# An antibody Fv against a Micrococcales mRNA interferase

The target, an mRNA interferase from Micrococcales: MLIARGDVVWVDPGTPRGSAPAVLRPAVVVQEDWLNASDIATVVIVPLTSNLRLGAFPGNVVVPAAATGLEHDSVAVVSQVGPVSRECLEPYPVGRLPPHVMGEISTGIRLVLGV

The starting antibody Fv: VH: EVQLVESGGGLVQPGGSLRLSCAASGFTIPAKALNWVRQAPGKGLEWVGEISGKFYDSTTHYAESVKGRFTISRDDSKNSLYLQMNSLKTEDTAVYYCARFLKLVIEPKNADGRGQPWGQGTTVTVSS VL: DIVMTQTPLSLSVTPGQPASISCKSSQSLLDDEGDNLLNWVLQKPGQSPQRLIYEASNRFSGVPDRFSGSGSGTDFTLKISRVEAEDVGVYYCMQILGFPTFGQGTKLEIK

Predicted complex (target, then binder):
Amino acid sequence: MLIARGDVVWVDPGTPRGSAPAVLRPAVVVQEDWLNASDIATVVIVPLTSNLRLGAFPGNVVVPAAATGLEHDSVAVVSQVGPVSRECLEPYPVGRLPPHVMGEISTGIRLVLGV
Amino acid sequence: EVQLVESGGGLVQPGGSLRLSCAASGFTIPAKALNWVRQAPGKGLEWVGEISGKFYDSTTHYAESVKGRFTISRDDSKNSLYLQMNSLKTEDTAVYYCARFLKLVIEPKNADGRGQPWGQGTTVTVSS
Amino acid sequence: DIVMTQTPLSLSVTPGQPASISCKSSQSLLDDEGDNLLNWVLQKPGQSPQRLIYEASNRFSGVPDRFSGSGSGTDFTLKISRVEAEDVGVYYCMQILGFPTFGQGTKLEIK
């Protein structure tokens, strides 16, 4: 699957059931395209949530449904930025975020990581 | 499109063994959690077991009724899920389904079944 | 294990009339995000189970709008506003909060 920074993708990490439900979660690719084009086995993502109350937390970004291809508005939870295996991605991105939303997400990541 | 197709069912005598297969298209089985579910003739649906994704060491869990007799595995090279059934009993007679049960955290505008695919099933008959 | 209890187990309905099926769970099916992890499936005679409702109230693509789901926590209901001949089959509620478990099924027949 070809992926690019700003893509909205579906992630299934294959988590064992028992202590938490198994989920299929949308996420934003925040990894730079020179890494996306490489053989690196992981992709750095920021998860999306339907819990709009999290939009008030510093650094988080409200993402309009029209930008994501999702039924409802969502929040990019920048404090949860992290890697997933490429194999955990479902095929075909849902959509791609516009540059100004990606700019807000990038600013939020810088805020929460102190860089 | 996401699809699951079961095969390998048949007639077997009590105490025998049988291996069921589930082939997937539209996703990578080795990274995903997958389930077996069965339905005895005239009965309801019964969960049989699950295998977690390969990044969680492919950990398995089983219903008590099959624990110790059934083994779930997969083959990364064939993108396939297996159910090895040993020491079969007449009460194991059922249609067996492989299935994927996921919560969709946010609904897609084009709901294409990504969260809840069911296979068509394969029939196992255990009788003398 | 989360025990799922359906009532009634059998339902005979005149075509065009409504039908209602109850499903109760032994514990809350709300997850940490406030979503009810309760699904409904329909198994028509001679067929595999097919998806109907997810997360208590959302219809899968292609499911007629005469089907509606409601409820939260431990108490859930599936309603069919006007039963048609093609609706005959066995309806199961199921939960996916833990290891999946199913209700006993409700057989819907036309009388």
């Amino acid at each position: 699957m070809l992926i690019a920074r700003g893509d909205v993708v579906w992630v299934d990490p294959g988590t064992p059931r028992g202590s938490a439900p198994a989920v299929l979660r949308p996420a934003v690719v925040v990894q730079e395209d020179w890494l996306n084009a490489s053989d690196i086995a992981t992709v750095v993502i920021v998860p999306l949530t339907s819990n709009l109350r999290l939009g008030a937390f510093p650094g988080n970004v409200v993402v309009p449904a029209a930008a994501t291809g999702l039924e409802h508005d969502s929040v990019a939870v920048v404090s949860q930025v992290g890697p997933v295996s490429r194999e955990c991605l479902e095929p075909y991105p849902v959509g791609r975020l516009p540059p100004h939303v990606m700019g807000e997400i990038s600013t939020g990541i810088r805020l929460v990581l102190g860089v | 499109e996401v699809q699951l197709v079961e095969s390998g069912g048949g007639l077997v005598q009590p105490g025998g063994s049988l291996r069921l297969s589930c082939a997937a298209s539209g996703f990578t089985i080795p990274a995903k959690a997958l389930n077996w579910v069965r339905q005895a003739p005239g009965k309801g649906l019964e969960w049989v077991g699950e295998i977690s994704g390969k990044f969680y060491d492919s950990t398995t869990h089983y219903a008590e009724s099959v624990k110790g007799r059934f083994t779930i595995s997969r083959d990364d090279s064939k993108n396939s899920l297996y159910l090895q059934m040993n020491s079969l009993k007449t009460e194991d007679t059922a249609v067996y389904y492989c299935a994927r049960f996921l919560k969709l955290v946010i609904e897609p505008k084009n709901a294409d079944g990504r969260g809840q695919p069911w296979g068509q099933g394969t029939t196992v008959t255990v009788s003398s | 294990d989360i025990v799922m209890t359906q009532t009634p187990l059998s339902l005979s309905v005149t075509p065009g009339q409504p039908a209602s099926i109850s499903c109760k769970s032994s514990q809350s099916l709300l997850d940490d995000e406030g979503d009810n992890l309760l699904n409904w499936v329909l198994q028509k005679p001679g067929q595999s189970p097919q998806r109907l409702i997810y997360e208590a109230s959302n219809r899968f693509s292609g499911v007629p709008d005469r089907f509606s789901g409601s409820g939260s926590g431990t108490d859930f209901t599936l309603k069919i506003s006007r039963v048609e001949a093609e609706d005959v089959g066995v309806y199961y509620c199921m939960q996916i909060l833990g290891f999946p478990t199913f209700g006993q099924g409700t057989k819907l027949e036309i009388k």

Numbering is sequential along each chain. Antibody residues are marked heavy-chain or light-chain, and all others belong to the target.

The site consists mostly of loops and strands. CDR-H3 runs alongside target residues Ala22 to Pro26 and reaches the loop around Glu71. CDR-H1 and CDR-H2 meet an acidic patch (Asp12, Glu87, Glu90) and the loop from Pro13 to Pro16, while the light chain touches Pro21 and Arg25.

Every structure is predicted and every outcome rests on a computed score, with no experiment to confirm either. Each candidate is made from the current lead, the best design so far, and compared with it.

## Around the target's Pro13 to Pro26 stretch

What does heavy-chain N35W do at a CDR-H1 position whose asparagine has no stable target contact? The score is essentially unchanged, and the replacement is dropped. The tryptophan only grazes Arg17 and Ala22, probably too lightly for its large ring to matter.

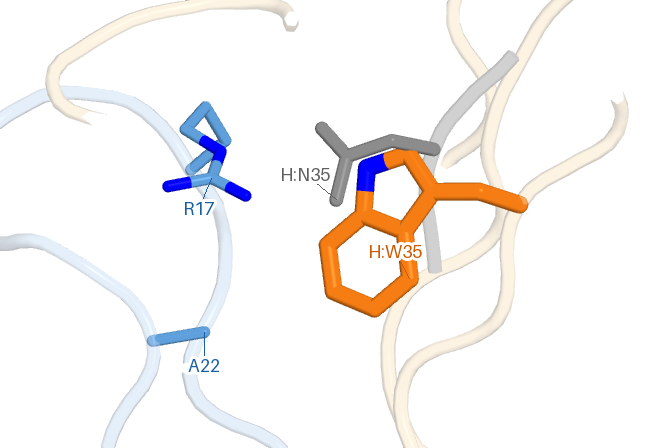
Heavy-chain N35W beside Arg17 and Ala22, with the old side chain gray, the new one orange and target residues blue. These views use one predicted model apiece and draw its polar contacts as dashes; a bond that most other predictions lack is treated as absent in the text.

How does heavy-chain L102V fare with light-chain L97F, given that the first leucine rests on Ala22 and Leu24 and the second skims Ala20 and Pro21? This candidate is about level with the current lead, which stays. The valine keeps both contacts and the phenylalanine merely brushes Pro21, suggesting that these hydrophobic swaps leave the fit much as it was.

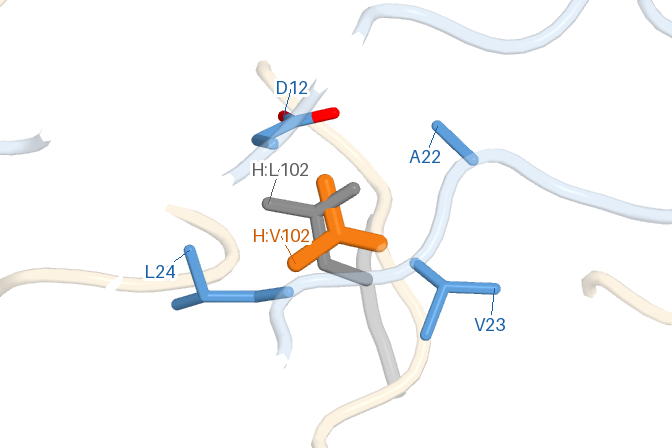
Heavy-chain L102V with Asp12, Ala22, Val23 and Leu24.

In CDR-H2, heavy-chain Phe55 lies against Ser85, Glu87 and Cys88, and heavy-chain Tyr56 covers Pro13 to Pro16. What follows from changing both rings through F55H and Y56W? The pair is inferior by the score and is set aside. No reliable pose emerges. The more polar histidine or the bulkier tryptophan may fit poorly, but their effects cannot be separated.

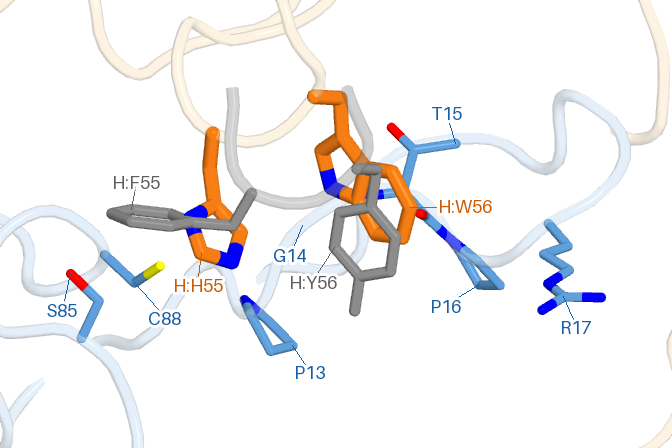
Heavy-chain F55H and Y56W with Pro13 to Arg17, Ser85 and Cys88.

What happens when heavy-chain E50F replaces a CDR-H2 glutamate that just reaches Pro16? By the score the candidate is inferior, so the glutamate stays. The predicted complex is too uncertain to show new contacts, though a rigid nonpolar ring may be hard to accommodate here.

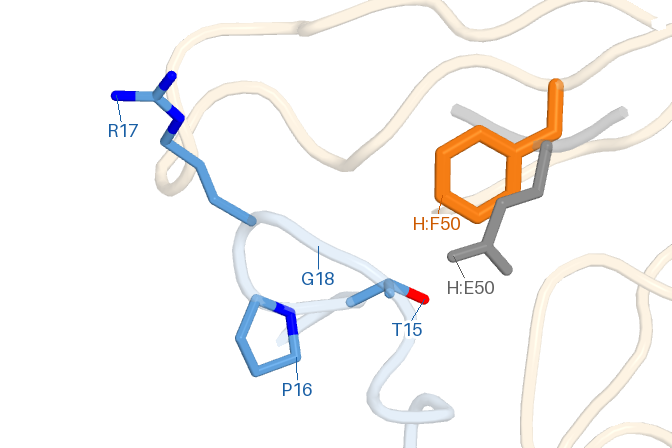
Heavy-chain E50F near Thr15, Pro16, Arg17 and Gly18.

What comes of combining heavy-chain F55D and V105S? The phenylalanine touches Ser85, Glu87 and Cys88, while the CDR-H3 valine pairs its backbone with Leu24 and leans on Arg25 and Pro26. The combination is inferior by the score and is not kept. Its placement is uncertain. An aspartate could be repelled by Glu87, but this candidate alone cannot show which replacement is responsible.

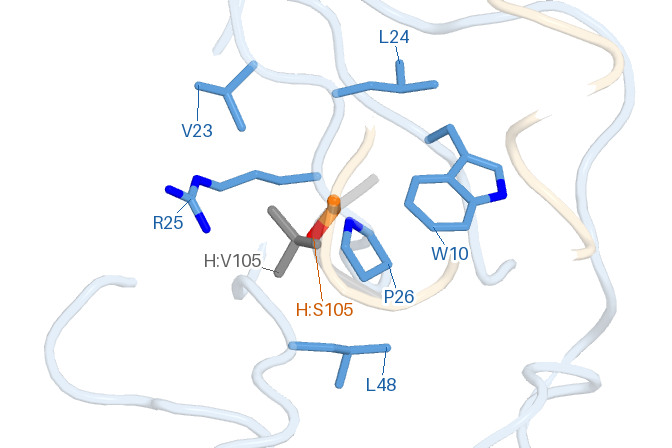
Heavy-chain V105S with Trp10, Val23 to Pro26 and Leu48.

## The acidic patch and neighboring nonpolar surfaces

Neither heavy-chain Pro30 in CDR-H1 nor heavy-chain Gly115 in CDR-H3 touches the target consistently. What is the effect of P30S with G115Q? The result is superior by the score and becomes the current lead. The serine hydrogen-bonds to Glu87 and the glutamine settles against Leu24. Elsewhere, heavy-chain Phe27 gains contact with Pro91, while heavy-chain Phe55 leaves Glu87 and heavy-chain Arg114 leaves Trp10. Either new side chain could explain the gain.

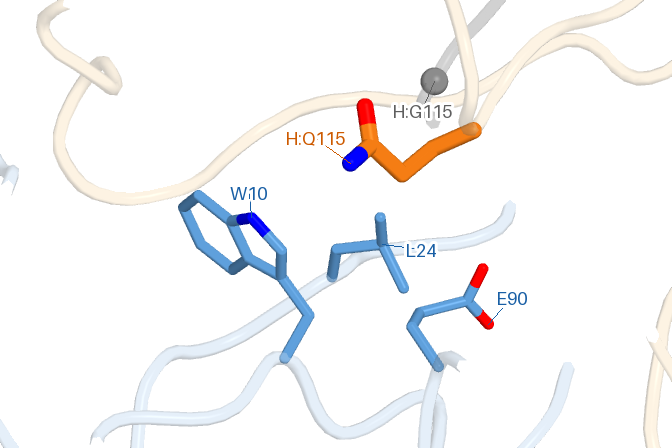
Heavy-chain G115Q with Trp10, Leu24 and Glu90, the old binder laid onto the new pose.

How do heavy-chain Y56F and I106E perform together? The tyrosine lines the loop around Thr15, and the CDR-H3 isoleucine sits among Pro26, Thr49, Ser50 and Leu70. The candidate proves inferior by the score, and both residues stay as they were. There is no dependable pose to inspect. Placing a charge in the isoleucine's largely nonpolar niche is a plausible cost, although the lost tyrosine hydroxyl may also matter.

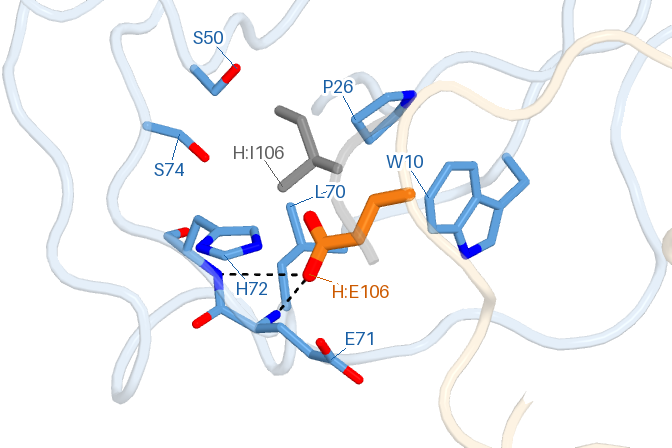
Heavy-chain I106E among Pro26, Ser50, Leu70 and His72.

Heavy-chain Arg100 in CDR-H3 forms salt bridges with Asp12 and Glu90. Where does R100Y leave the design? It is far inferior by the score, so the arginine remains. The complex cannot be placed with confidence, but a neutral tyrosine cannot form those salt bridges, which likely explains the drop.

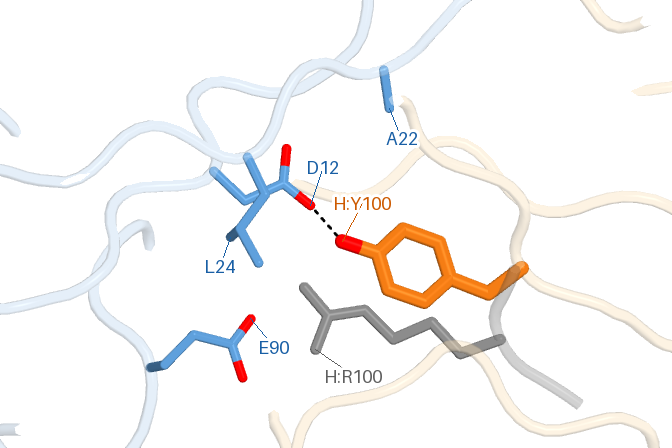
Heavy-chain R100Y with Asp12, Ala22, Leu24 and Glu90.

What about heavy-chain K32S, where the CDR-H1 lysine makes a salt bridge with Glu90 and a hydrogen bond to the Glu87 backbone? The score marks it as inferior, and it is discarded. The pose is unreliable. Serine is short and uncharged, so it presumably cannot take over the lysine's role at the acidic patch.

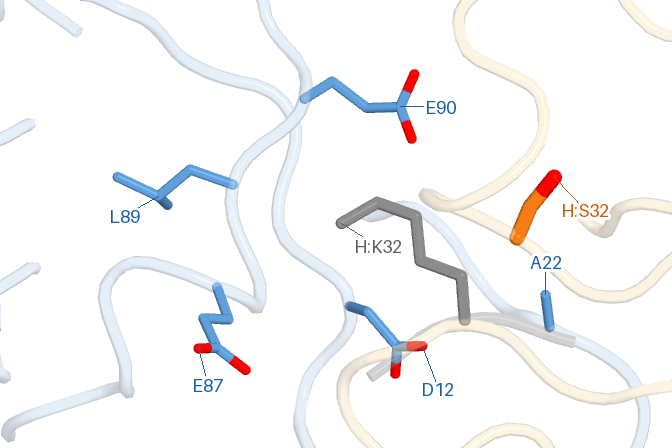
Heavy-chain K32S with Asp12, Glu87 and Glu90.

## Along CDR-H3 and across to CDR-H2

Heavy-chain Leu104 rests against the target's Leu24. What changes with L104Q? The two designs are comparable by the score, and the current lead keeps its leucine. The glutamine touches both Leu24 and Trp10, and the backbone of heavy-chain Glu1 gains a hydrogen bond to Tyr92, but heavy-chain Val105 loses Pro26. These shifts may roughly cancel.

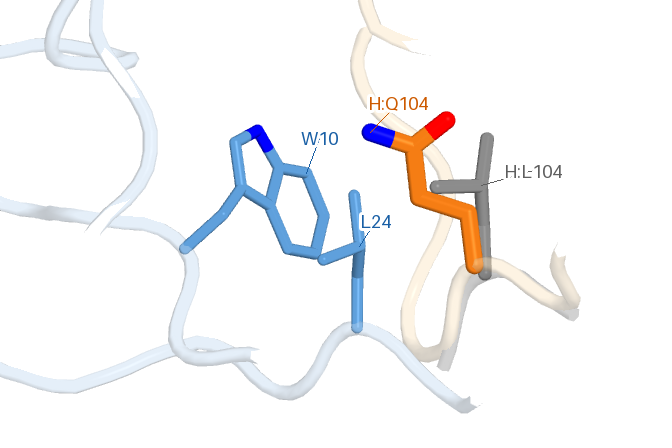
Heavy-chain L104Q with Trp10 and Leu24.

How does the design respond to heavy-chain E107P? The glutamate lies against Glu71, shares a backbone hydrogen bond with it, and also hydrogen-bonds to His72. Proline is superior by the score and is carried forward. It keeps both interactions with Glu71 but gives up the bond to His72. Heavy-chain Leu104 now reaches Trp10 and heavy-chain Val105 presses on Leu24, while heavy-chain Ile106 loses Thr49. Proline may help by stiffening the loop or by removing a negative charge beside Glu71.

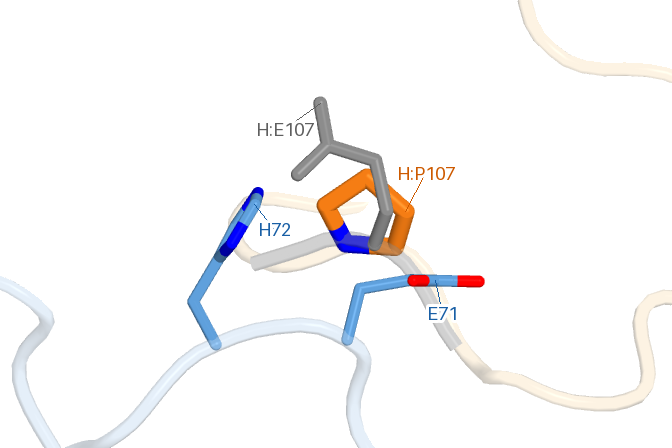
Heavy-chain E107P beside Glu71 and His72.

What results from heavy-chain Y56M with light-chain G98S? In the current lead, the tyrosine covers Asp12 and Gly14 to Pro16, hydrogen-bonding to Asp12 and the Thr15 backbone, while the CDR-L3 glycine has no lasting contact. By the score this candidate is superior, and both replacements are kept. The methionine lies along Gly14 and Thr15 without those hydrogen bonds, and the serine only brushes Ser19. The contacts do not explain the gain, and neither replacement can be credited alone.

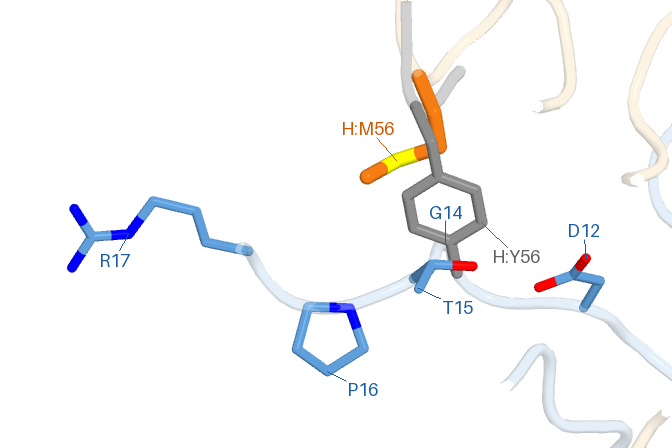
Heavy-chain Y56M with Asp12 and Gly14 to Arg17.

What does heavy-chain V105S do by itself, now that the valine pairs backbones with Leu24 and touches Arg25? It is superior by the score and joins the current lead. The serine preserves both interactions and adds a hydrogen bond to the Leu24 backbone, while heavy-chain Pro107 gains contact with His72. The small hydroxyl side chain probably reinforces the pairing. This points to heavy-chain F55D as the likelier problem in the earlier combination, although the background has since changed.

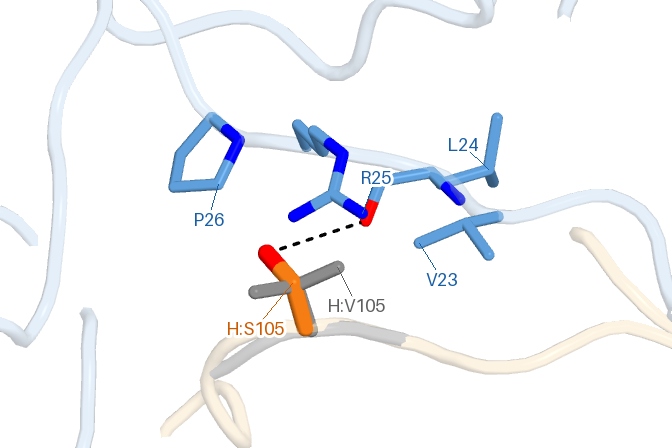
Heavy-chain V105S alongside Val23, Leu24, Arg25 and Pro26.

Heavy-chain Ala31 touches Glu87, and heavy-chain Met56 now spans Gly14 to Pro16. How does a candidate with A31G and M56H compare? It roughly ties on the score, and neither replacement is adopted. The glycine loses Glu87 and only skims Asp12, while the histidine meets Gly14 and Pro16. Both positions appear to allow some variation, at least in this combination.

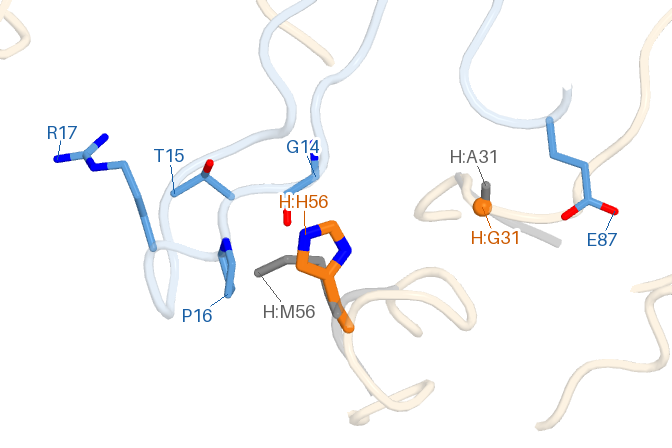
Heavy-chain A31G and M56H with Gly14 to Arg17 and Glu87.

What is the effect of heavy-chain K103L, where the lysine lies against Val23 and forms backbone hydrogen bonds with Ala22 and Leu24? Leucine is far inferior by the score, so lysine stays. Yet the leucine retains all of these contacts, and heavy-chain Ala31 and Lys32 even gain contact with Cys88 and Asp12, respectively. The lost positive charge may matter, but the contacts offer no explanation.

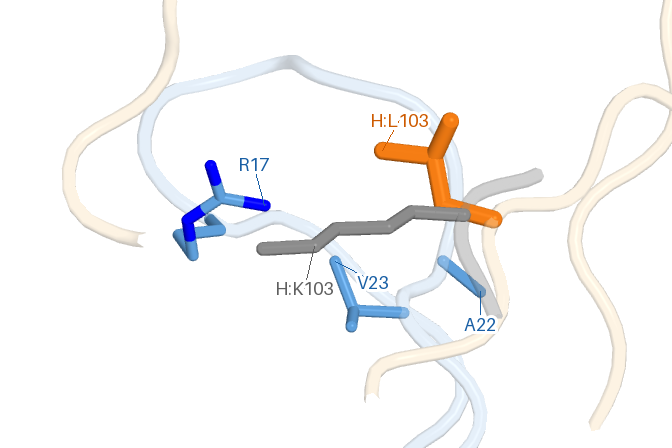
Heavy-chain K103L with Arg17, Ala22 and Val23.

## The whole interface

The best design overall carries heavy-chain P30S, Y56M, V105S, E107P and G115Q, with light-chain G98S. It is far superior to the start by the score, and its interface is predicted with confidence.

Its sequence: VH: EVQLVESGGGLVQPGGSLRLSCAASGFTISAKALNWVRQAPGKGLEWVGEISGKFMDSTTHYAESVKGRFTISRDDSKNSLYLQMNSLKTEDTAVYYCARFLKLSIPPKNADGRQQPWGQGTTVTVSS VL: DIVMTQTPLSLSVTPGQPASISCKSSQSLLDDEGDNLLNWVLQKPGQSPQRLIYEASNRFSGVPDRFSGSGSGTDFTLKISRVEAEDVGVYYCMQILSFPTFGQGTKLEIK

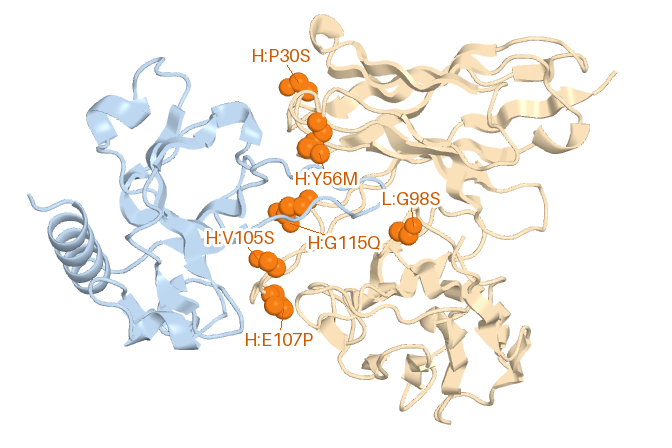
The final complex, with the target pale blue, the binder pale orange and side chains that differ from the start as orange spheres.

The predictions favor positive charge facing the acidic patch, especially heavy-chain Arg100 and Lys32 at Glu90. Nearby, Glu87 takes a salt bridge from heavy-chain Lys54 and a hydrogen bond from heavy-chain Ser30.

They also favor a CDR-H3 that pairs its backbone with Ala22, Leu24, Gly69 and Glu71. Along this heavy-chain loop, the preferred pattern is lysine at 103, a small hydrogen-bonding serine at 105, a hydrophobic residue at 106 and proline at 107. Heavy-chain Phe55, Met56 and Gln115 cover further surface, though none is tested alone. Heavy-chain positions 35, 102 and 104 tolerate the alternatives tried without benefiting from them.

For predicted binding, the clearest replacements to avoid are heavy-chain R100Y and K103L, followed by heavy-chain K32S and E50F. Acidic residues at the hydrophobic heavy-chain positions 55 and 106 also look unfavorable, as does heavy-chain F55H with Y56W, although that evidence comes only from paired replacements.